Target, a winged helix-turn-helix domain-containing protein from Bacillota: MRTIQDILKIDDHYQLDINRQLLLKNGFSIGLSRIECRILYYLALHLGRPVPSEQIVAYVWGDESYISKQSLYVYINRVRKHLEDDPKHPKHLLTIHGFGYILALHGTAEGS
Starting binder, a 69-residue minibinder: NPLLTLEEAEAGFEEWAEEAEGMTPEEAEKKFVEFLERPPSGSDEMDDLLDRYMKRAHRIKKRLKAREQ

Co-folded model of the target and the binder:
């Protein structure tokens, strides 16, 4: 029997199983790559607060200057394909132009 | 749509690298980003491939910028 450990509950509809690299979305399990999982985890640690692109890159890849903002954008879009109902019109993983990204969820923070 | 195999992705990156020497830094970045949007997600092995090519692309783009001096 497995205990629930290292499950980050983002809200009632979204949880992240870090050890298995699974996004639990409305009861369905979606596999993430290691990098996708690290990005989503870090944004979830800062849920509701914008995170600078440089800070995301430093967390995920370390102090590597070779990661461009455009390359980060590609990975953000991959995470959106898993997370969002419509990745073309994201509601949760949003760009803060000129700054970075924010993970914002409706179910727990809509009134804030 | 199409899901890329690792072999197809590697071939595409090599083609980009060969063609990039004839591009401006801006063109090379744009085409590299466009290609990155095609590989499938969800694979650690694909992440490793992309990391190798992001490092190589960085070096190529630096060389192209220096050439514009």
């Amino acid at each position: 029997m497995r205990t629930i450990q290292d499950i980050l509950k983002i809200d009632d509809h979204y949880q992240l199983d870090i050890n298995r690299q699974l996004l639990l979305k409305n009861g369905f399990s979606i596999g993430l790559s290691r990098i996708e999982c690290r990005i989503l985890y870090y944004l979830a640690l800062h849920l509701g607060r914008p995170v600078p692109s440089e800070q995301i890159v430093a967390y995920v890849w370390g102090d590597e200057s070779y990661i461009s903002k455009q390359s980060l954008y590609v990975y953000i879009n991959r995470v959106r394909k898993h997370l969002e109902d419509d990745p073309k019109h994201p509601k949760h993983l949003l760009t803060i132009h000129g700054f970075g990204y924010i993970l914002a969820l409706h179910g727990t923070a809509e009134g804030s | 749509n199409p899901l890329l195999t690792l072999e197809e992705a590697e071939a595409g990156f090599e083609e980009w690298a060969e063609e990039a020497e004839g591009m401006t830094p801006e063109e090379a970045e744009k085409k590299f980003v466009e290609f990155l949007e095609r590989p499938p997600s969800g694979s650690d092995e694909m992440d490793d491939l992309l990391d190798r090519y992001m490092k190589r692309a960085h070096r190529i783009k630096k060389r192209l910028k220096a050439r514009e001096q």

The site on the target combines a helix running from Gln70 to His82, the stretch from Ser33 to Glu36, and a loop around Tyr66, Ile67 and Ser68. The binder meets it with its second and third helices. In helix 2, Glu29 hydrogen-bonds to the target's Ser68, Val33 packs on Gln70 and Leu36 packs on Val74. In helix 3, Asp44 and Asp47 reach the Ser33–Ile35 stretch, while Asp51, Met54, Lys55 and His58 gather around Tyr66. The structures and binding effects described here all come from computer prediction, not from laboratory measurement.

What happens when Glu37→Ala, at the end of helix 2, is combined with Met54→Trp in helix 3? This mutant is predicted to strengthen binding, and it becomes the parent sequence. Glu37 sits only loosely near the target's Tyr73 and Val74, and Ala37 makes no steady contact. Met54 packs on Tyr66 and Ile67; Trp54 keeps both, adds Ser71, Val74 and Tyr75, and hydrogen-bonds to Tyr75. The larger aromatic surface may help, but the two edits came together, so neither can claim the gain.

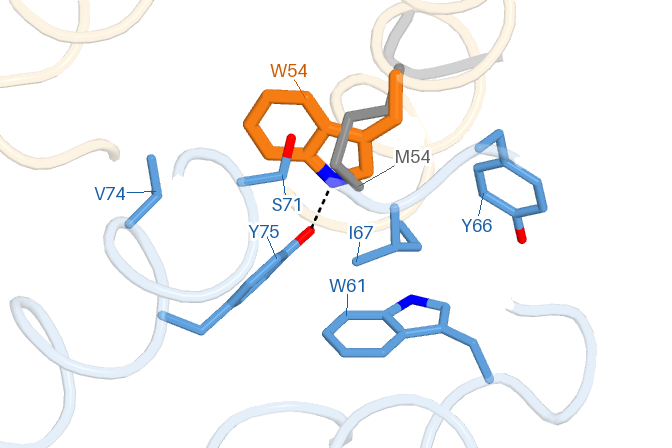
Close-up of Met54→Trp, with the old side chain gray, the new one orange and the target's Trp61, Tyr66, Ile67, Ser71, Val74 and Tyr75 blue. Dashes in these pictures mark polar contacts in a single prediction; the discussion ignores those that don't recur across predictions.

How does the parent sequence respond to Glu29→Val in helix 2 together with Lys61→Gly in helix 3? The pair is predicted to destabilize the complex severely, so the parent sequence stays. Before the edits, Glu29 is only loosely near the target's Gln70, and Lys61 has no steady contact. The mutant has no reliably predicted placement on the target, so its new contacts can't be read, and the old ones don't explain so large a loss.

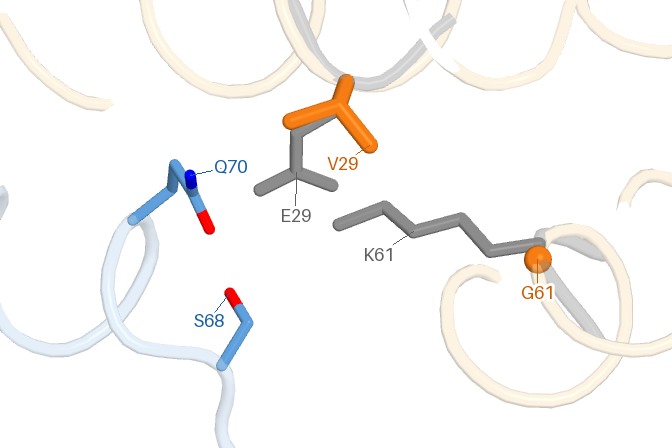
Close-up of Glu29→Val and Lys61→Gly, laid onto the earlier design's pose, with the target's Ser68 and Gln70.

What if Pro39→Val, in the loop after helix 2, is paired with Trp54→Met? This mutant is predicted to boost binding and becomes the new parent sequence. Pro39 is only loosely near the target's Asn77 and Lys81, whereas Val39 forms a backbone hydrogen bond to Arg78. Met54 returns to packing on Tyr66 and Ile67, giving up tryptophan's contacts with Ser71, Val74 and Tyr75. Elsewhere, Glu29 regains its hydrogen bond to Ser68 and Leu36 its backbone hydrogen bond to Arg78. The new contacts near Arg78 may outweigh the lost aromatic surface, though the pairing leaves this unproven.

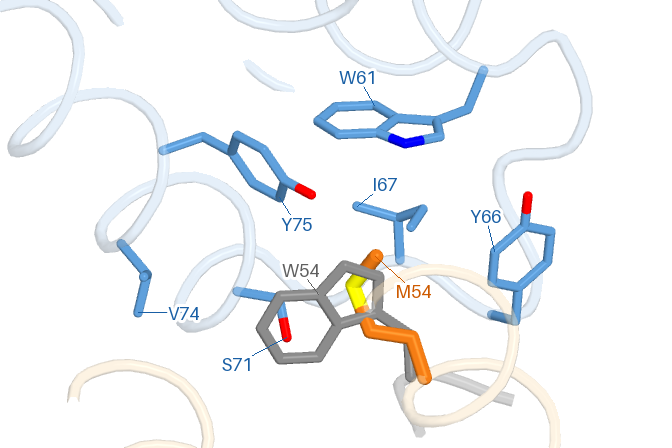
Close-up of Trp54→Met, with the target's Trp61, Tyr66, Ile67, Ser71, Val74 and Tyr75.

Can Glu29→Asp in helix 2 and Ser41→Ala in the following loop be made together? They are predicted to weaken binding, and the parent sequence is kept. Glu29 hydrogen-bonds to the target's Ser68 and packs on Gln70; Asp29 has no steady contact. Ser41 both hydrogen-bonds to and packs on Arg78, while Ala41 only packs. Aspartate keeps the charge but is shorter, which probably leaves it out of reach, and alanine lacks serine's polar group.

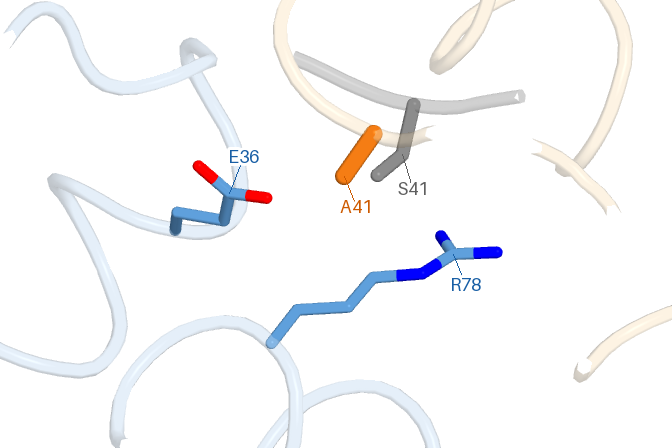
Close-up of Ser41→Ala, with the target's Glu36 and Arg78.

What do Asp44→Val and Asp47→Glu do at the start of helix 3? Together they are predicted to diminish binding, so the parent sequence is unchanged. Asp44 hydrogen-bonds to the target's Gln21 and to the backbone of Arg34, with a salt bridge to Arg34 as well; Val44 has no steady contact. Glu47 keeps its hydrogen bonds to Ser33 and the backbone of Arg34 but loses those contacts Asp47 makes with Ile35. The likeliest reason is that valine offers neither charge nor polarity to a polar patch, although Glu47 may contribute.

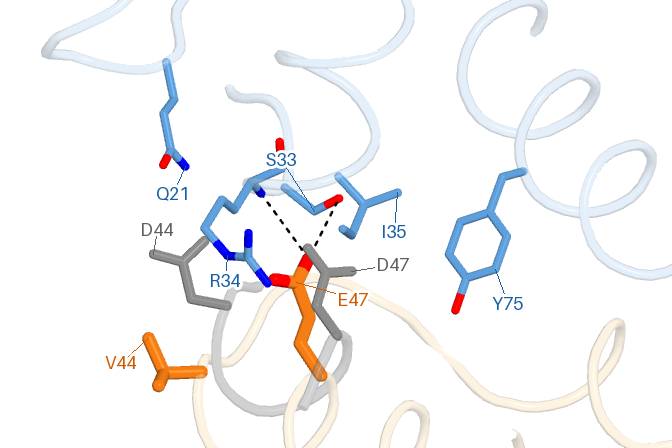
Close-up of Asp44→Val and Asp47→Glu, with the target's Gln21, Ser33, Arg34, Ile35 and Tyr75.

Does Ala9→Val matter, when this helix 1 residue is away from the target? Made alone, the edit is predicted to stabilize the complex, and the mutant becomes the parent sequence. Neither Ala9 nor Val9 has a steady contact with the target. The one change at the interface is that Met54 now also packs on the target's Tyr75, which doesn't show how the edit works.

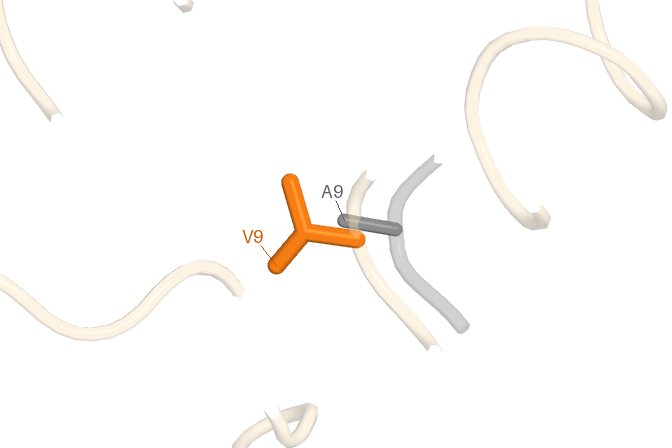
Close-up of Ala9→Val, where no target residue is close enough to be drawn.

What follows from Leu36→Arg in helix 2 and Lys55→Gln in helix 3? Binding is predicted to weaken drastically, and the parent sequence remains. Leu36 packs on the target's Ser71 and Val74 and makes a backbone hydrogen bond to Arg78; Lys55 packs on Tyr66. The mutant's placement is too uncertain to read new contacts. Putting a positive charge where leucine meets Val74, close to the positive Arg78, is a plausible cause, but Lys55→Gln can't be excluded.

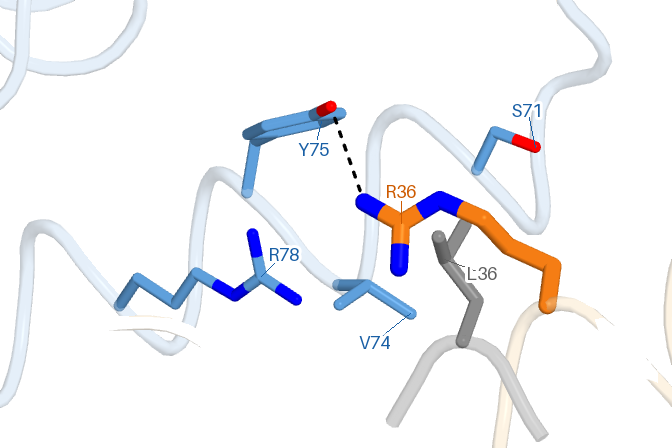
Close-up of Leu36→Arg, with the target's Ser71, Val74, Tyr75 and Arg78.

How does the complex take Val33→Ile in helix 2 with Asp48→Glu in helix 3? The mutant is predicted to destabilize it strongly, so the parent sequence stands. Ile33 keeps valine's packing on the target's Gln70 and adds Ser71. Asp48 has a salt bridge with Arg34, and Glu48 has no steady contact. Losing that charge pairing probably hurts, even though glutamate is also negative; the size of the drop isn't explained.

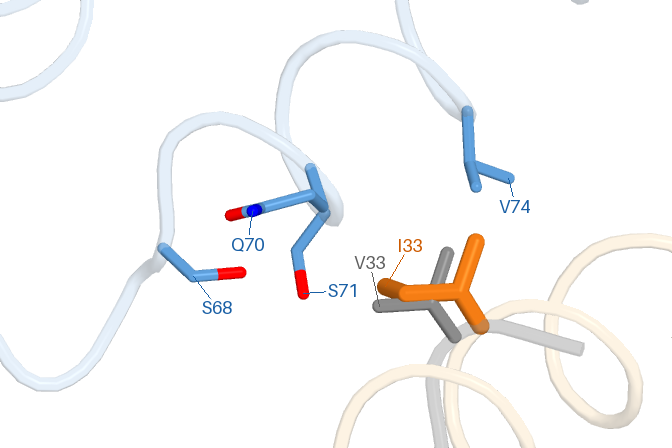
Close-up of Val33→Ile, with the target's Ser68, Gln70, Ser71 and Val74.

What if the same Asp48→Glu is joined by Leu36→Phe? This combination is predicted to weaken binding, and the parent sequence is retained. Phe36 keeps leucine's packing on the target's Ser71 and Val74 and its backbone hydrogen bond to Arg78, and adds packing on Tyr75. Glu48 again lacks the salt bridge to Arg34, and Asp47 trades a hydrogen bond to Arg34's backbone for one to Tyr75. The weaker hold on Arg34 is the likelier explanation, though the bulk of phenylalanine may also cost something.

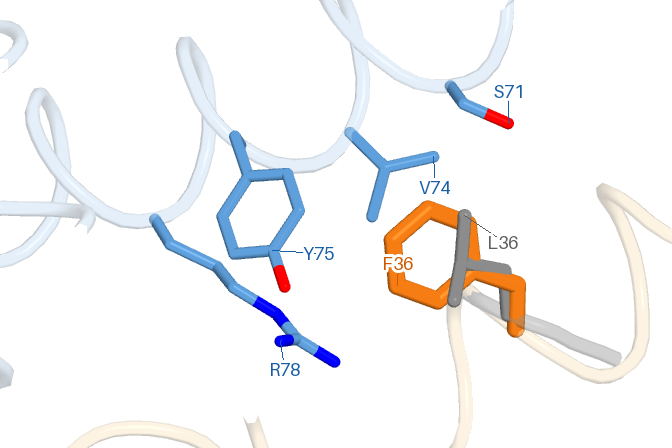
Close-up of Leu36→Phe, with the target's Ser71, Val74, Tyr75 and Arg78.

What changes with Glu29→Leu in helix 2 and Gly42→Ala in the loop before helix 3? The two edits are predicted to diminish binding; the parent sequence holds. Glu29 hydrogen-bonds to the target's Ser68, while Leu29 can only pack on it. Gly42 makes a backbone hydrogen bond to Glu36, which Ala42 loses, staying only loosely near Ser33 and Glu36. Each edit removes a polar contact, and either loss could matter.

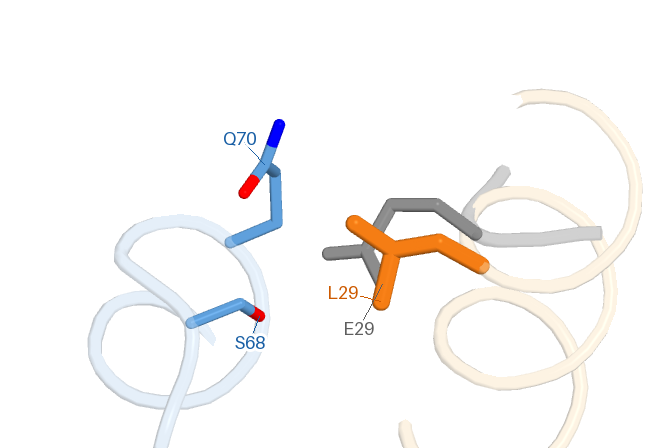
Close-up of Glu29→Leu, with the target's Ser68 and Gln70.

Where do Leu36→Gln and Gly42→His lead? This mutant is predicted to destabilize the complex, leaving the parent sequence in place. Gln36 still packs on the target's Ser71 and Val74 and gains hydrogen bonds to Ser71, but the backbone hydrogen bond to Arg78 is gone. His42 loses glycine's backbone hydrogen bond to Glu36 and has only loose contacts. Met54 also stops packing on Tyr75. A polar side chain against Val74 is probably a poorer match than leucine, with Gly42→His a possible partner in the loss.

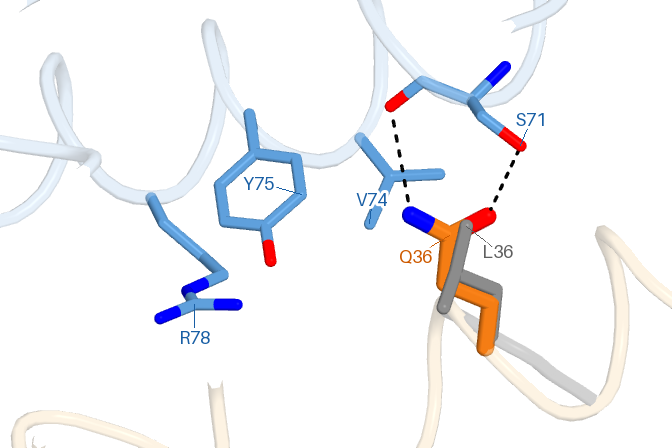
Close-up of Leu36→Gln, with the target's Ser71, Val74, Tyr75 and Arg78.

Can helix 3 accommodate Asp47→Asn and Asp51→Glu? Binding is predicted to diminish greatly, so the parent sequence goes on. Asp47 hydrogen-bonds to the target's Ser33 and to the backbone of Arg34 and Ile35, and packs on Ile35; Asn47 keeps only loose contacts. Glu51 retains aspartate's hydrogen bond and packing at Tyr66 and adds packing on Trp61. The losses around residue 47 are the more visible problem, and the missing negative charge may be behind them.

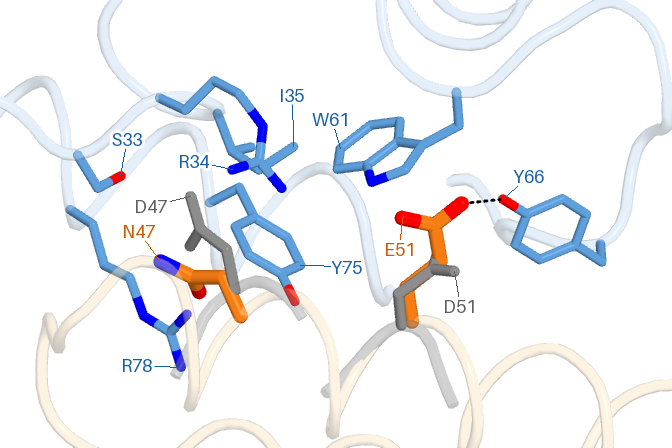
Close-up of Asp47→Asn and Asp51→Glu, with the target's Ser33, Arg34, Ile35, Trp61, Tyr66, Tyr75 and Arg78.

What do Asp44→Glu and Asp48→Val do to the contacts with Arg34? The mutant is predicted to weaken binding sharply, and the parent sequence is not replaced. Asp44 hydrogen-bonds to the target's Gln21 and to Arg34's backbone; Glu44 is only loosely near Arg34. Val48 can't form the salt bridge that Asp48 has with Arg34. Asp47 also loses its contacts with Ser33 and Ile35. Glutamate's extra length and valine's lack of charge are both plausible causes.

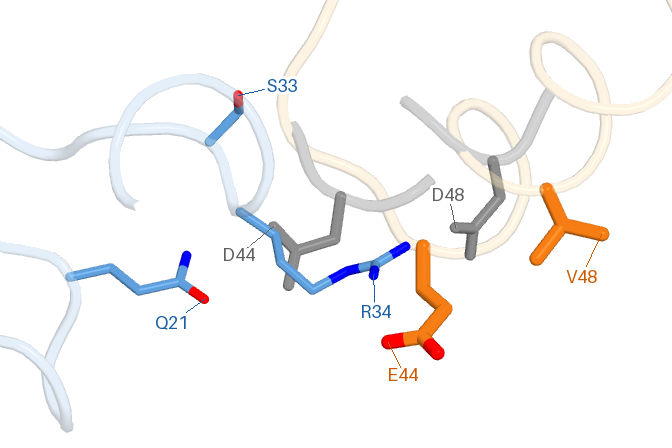
Close-up of Asp44→Glu and Asp48→Val, with the target's Gln21, Ser33 and Arg34.

What is the effect of Leu36→Ala in helix 2 alongside Asp51→Glu in helix 3? Together they are predicted to destabilize the complex badly, and the parent sequence survives. Ala36 packs only on the target's Val74, losing Ser71 and the backbone hydrogen bond to Arg78. Glu51 hydrogen-bonds to Trp61 as well as Tyr66, but no longer packs on Tyr66. Asp47 loses its hydrogen bonds to the backbone of Arg34 and Ile35 and lies close to the like-charged Glu36. Alanine's smaller size probably accounts for part of the damage.

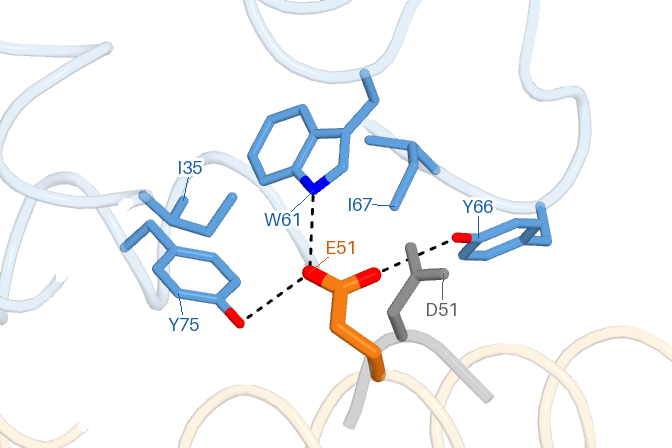
Close-up of Asp51→Glu, with the target's Ile35, Trp61, Tyr66, Ile67 and Tyr75.

How do Ala37→Glu and Ser41→Gly fare on either side of the helix 2 boundary? They are predicted to weaken binding, so the parent sequence stays. Both Ala37 and Glu37 pack on the target's Val74. Ser41 packs on Arg78, while Gly41, with no side chain to offer, is only loosely near Glu36 and Arg78. That lost packing is a likely factor, but a charged residue beside Val74 may add to it.

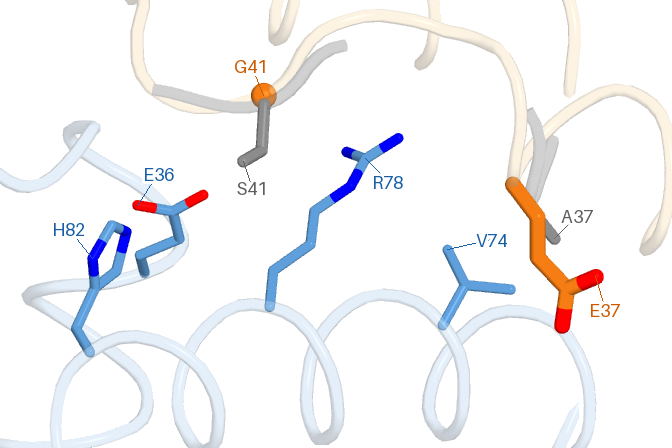
Close-up of Ala37→Glu and Ser41→Gly, with the target's Glu36, Val74, Arg78 and His82.

What comes of Leu4→Thr near the binder's start and Asp44→Asn in helix 3? The mutant is predicted to strengthen binding and becomes the parent sequence. Residue 4 has no steady contact before or after. Asn44 keeps aspartate's hydrogen bonds to the target's Gln21 and to Arg34's backbone, and adds packing on Arg34. Asparagine is close to aspartate in size and still polar, which probably lets it keep this role without the charge. The share owed to Leu4→Thr is unknown.

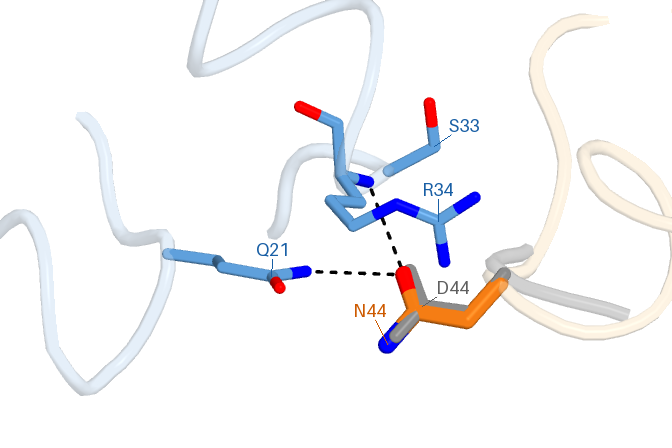
Close-up of Asp44→Asn, with the target's Gln21, Ser33 and Arg34.

What happens with Ser43→Thr and Asn44→Tyr, side by side where helix 3 begins? This pair is predicted to diminish binding severely, and the parent sequence is kept. Ser43 is only loosely near the target's Ser33, and Thr43 has no steady contact. Asn44 loses everything when it becomes Tyr44: the hydrogen bonds to Gln21 and Arg34's backbone, and the packing on Arg34. Asp47 also drops its hydrogen bonds to Ser33 and Ile35's backbone. Tyrosine is probably too large here.

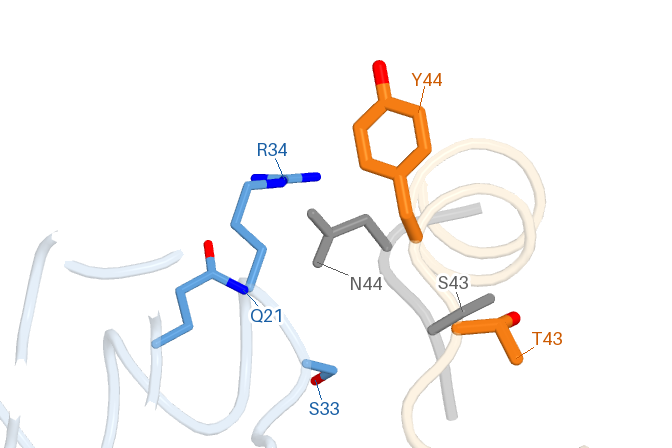
Close-up of Ser43→Thr and Asn44→Tyr, with the target's Gln21, Ser33 and Arg34.

The overall best design is therefore the mutant that brought in Leu4→Thr and Asp44→Asn. It also carries Ala9→Val, Glu37→Ala and Pro39→Val, has Met54 as at the start, and is predicted to bind far more strongly than the starting binder.

Best design: NPLTTLEEVEAGFEEWAEEAEGMTPEEAEKKFVEFLARVPSGSNEMDDLLDRYMKRAHRIKKRLKAREQ

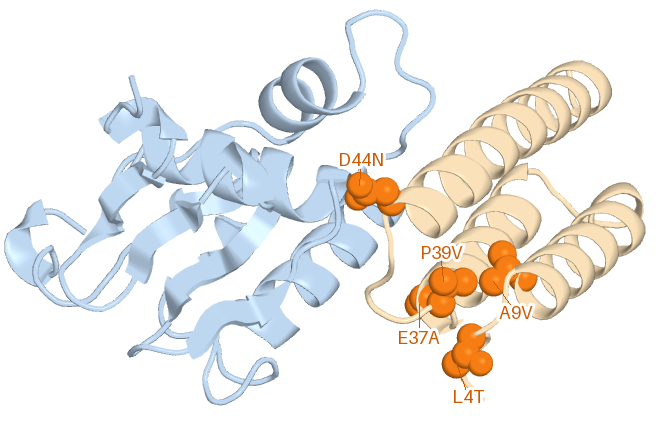
The whole complex, with the target pale blue, the binder pale orange and the side chains that differ from the start shown as orange spheres.

What does this target want from a binder? Around its Ser33–Ile35 stretch, the predictions favor short polar or acidic side chains: aspartate at binder positions 47 and 48, and asparagine or aspartate at 44. Longer glutamate appears only in losing mutants at all three, as does valine at 44 and 48. Near Ser68, they favor glutamate at 29 over aspartate, valine or leucine. Against Ser71 and Val74, they favor leucine at 36; arginine, glutamine, alanine and phenylalanine all appear in weaker mutants. Around Tyr66, aspartate at 51 is favored over glutamate, even when glutamate reaches Trp61.

The connecting loop favors serine at 41 and glycine at 42, while valine at 39 and alanine at 37 arrive with gains. Most of these lessons rest on paired edits, so they are leanings, not proofs. Position 54 is open, since both tryptophan and methionine appear in improving mutants. Only Ala9→Val was tested alone, and its benefit is not explained by contacts. The main things to avoid are a charge against Val74, and side chains that are too long, too bulky or nonpolar where the binder meets Arg34.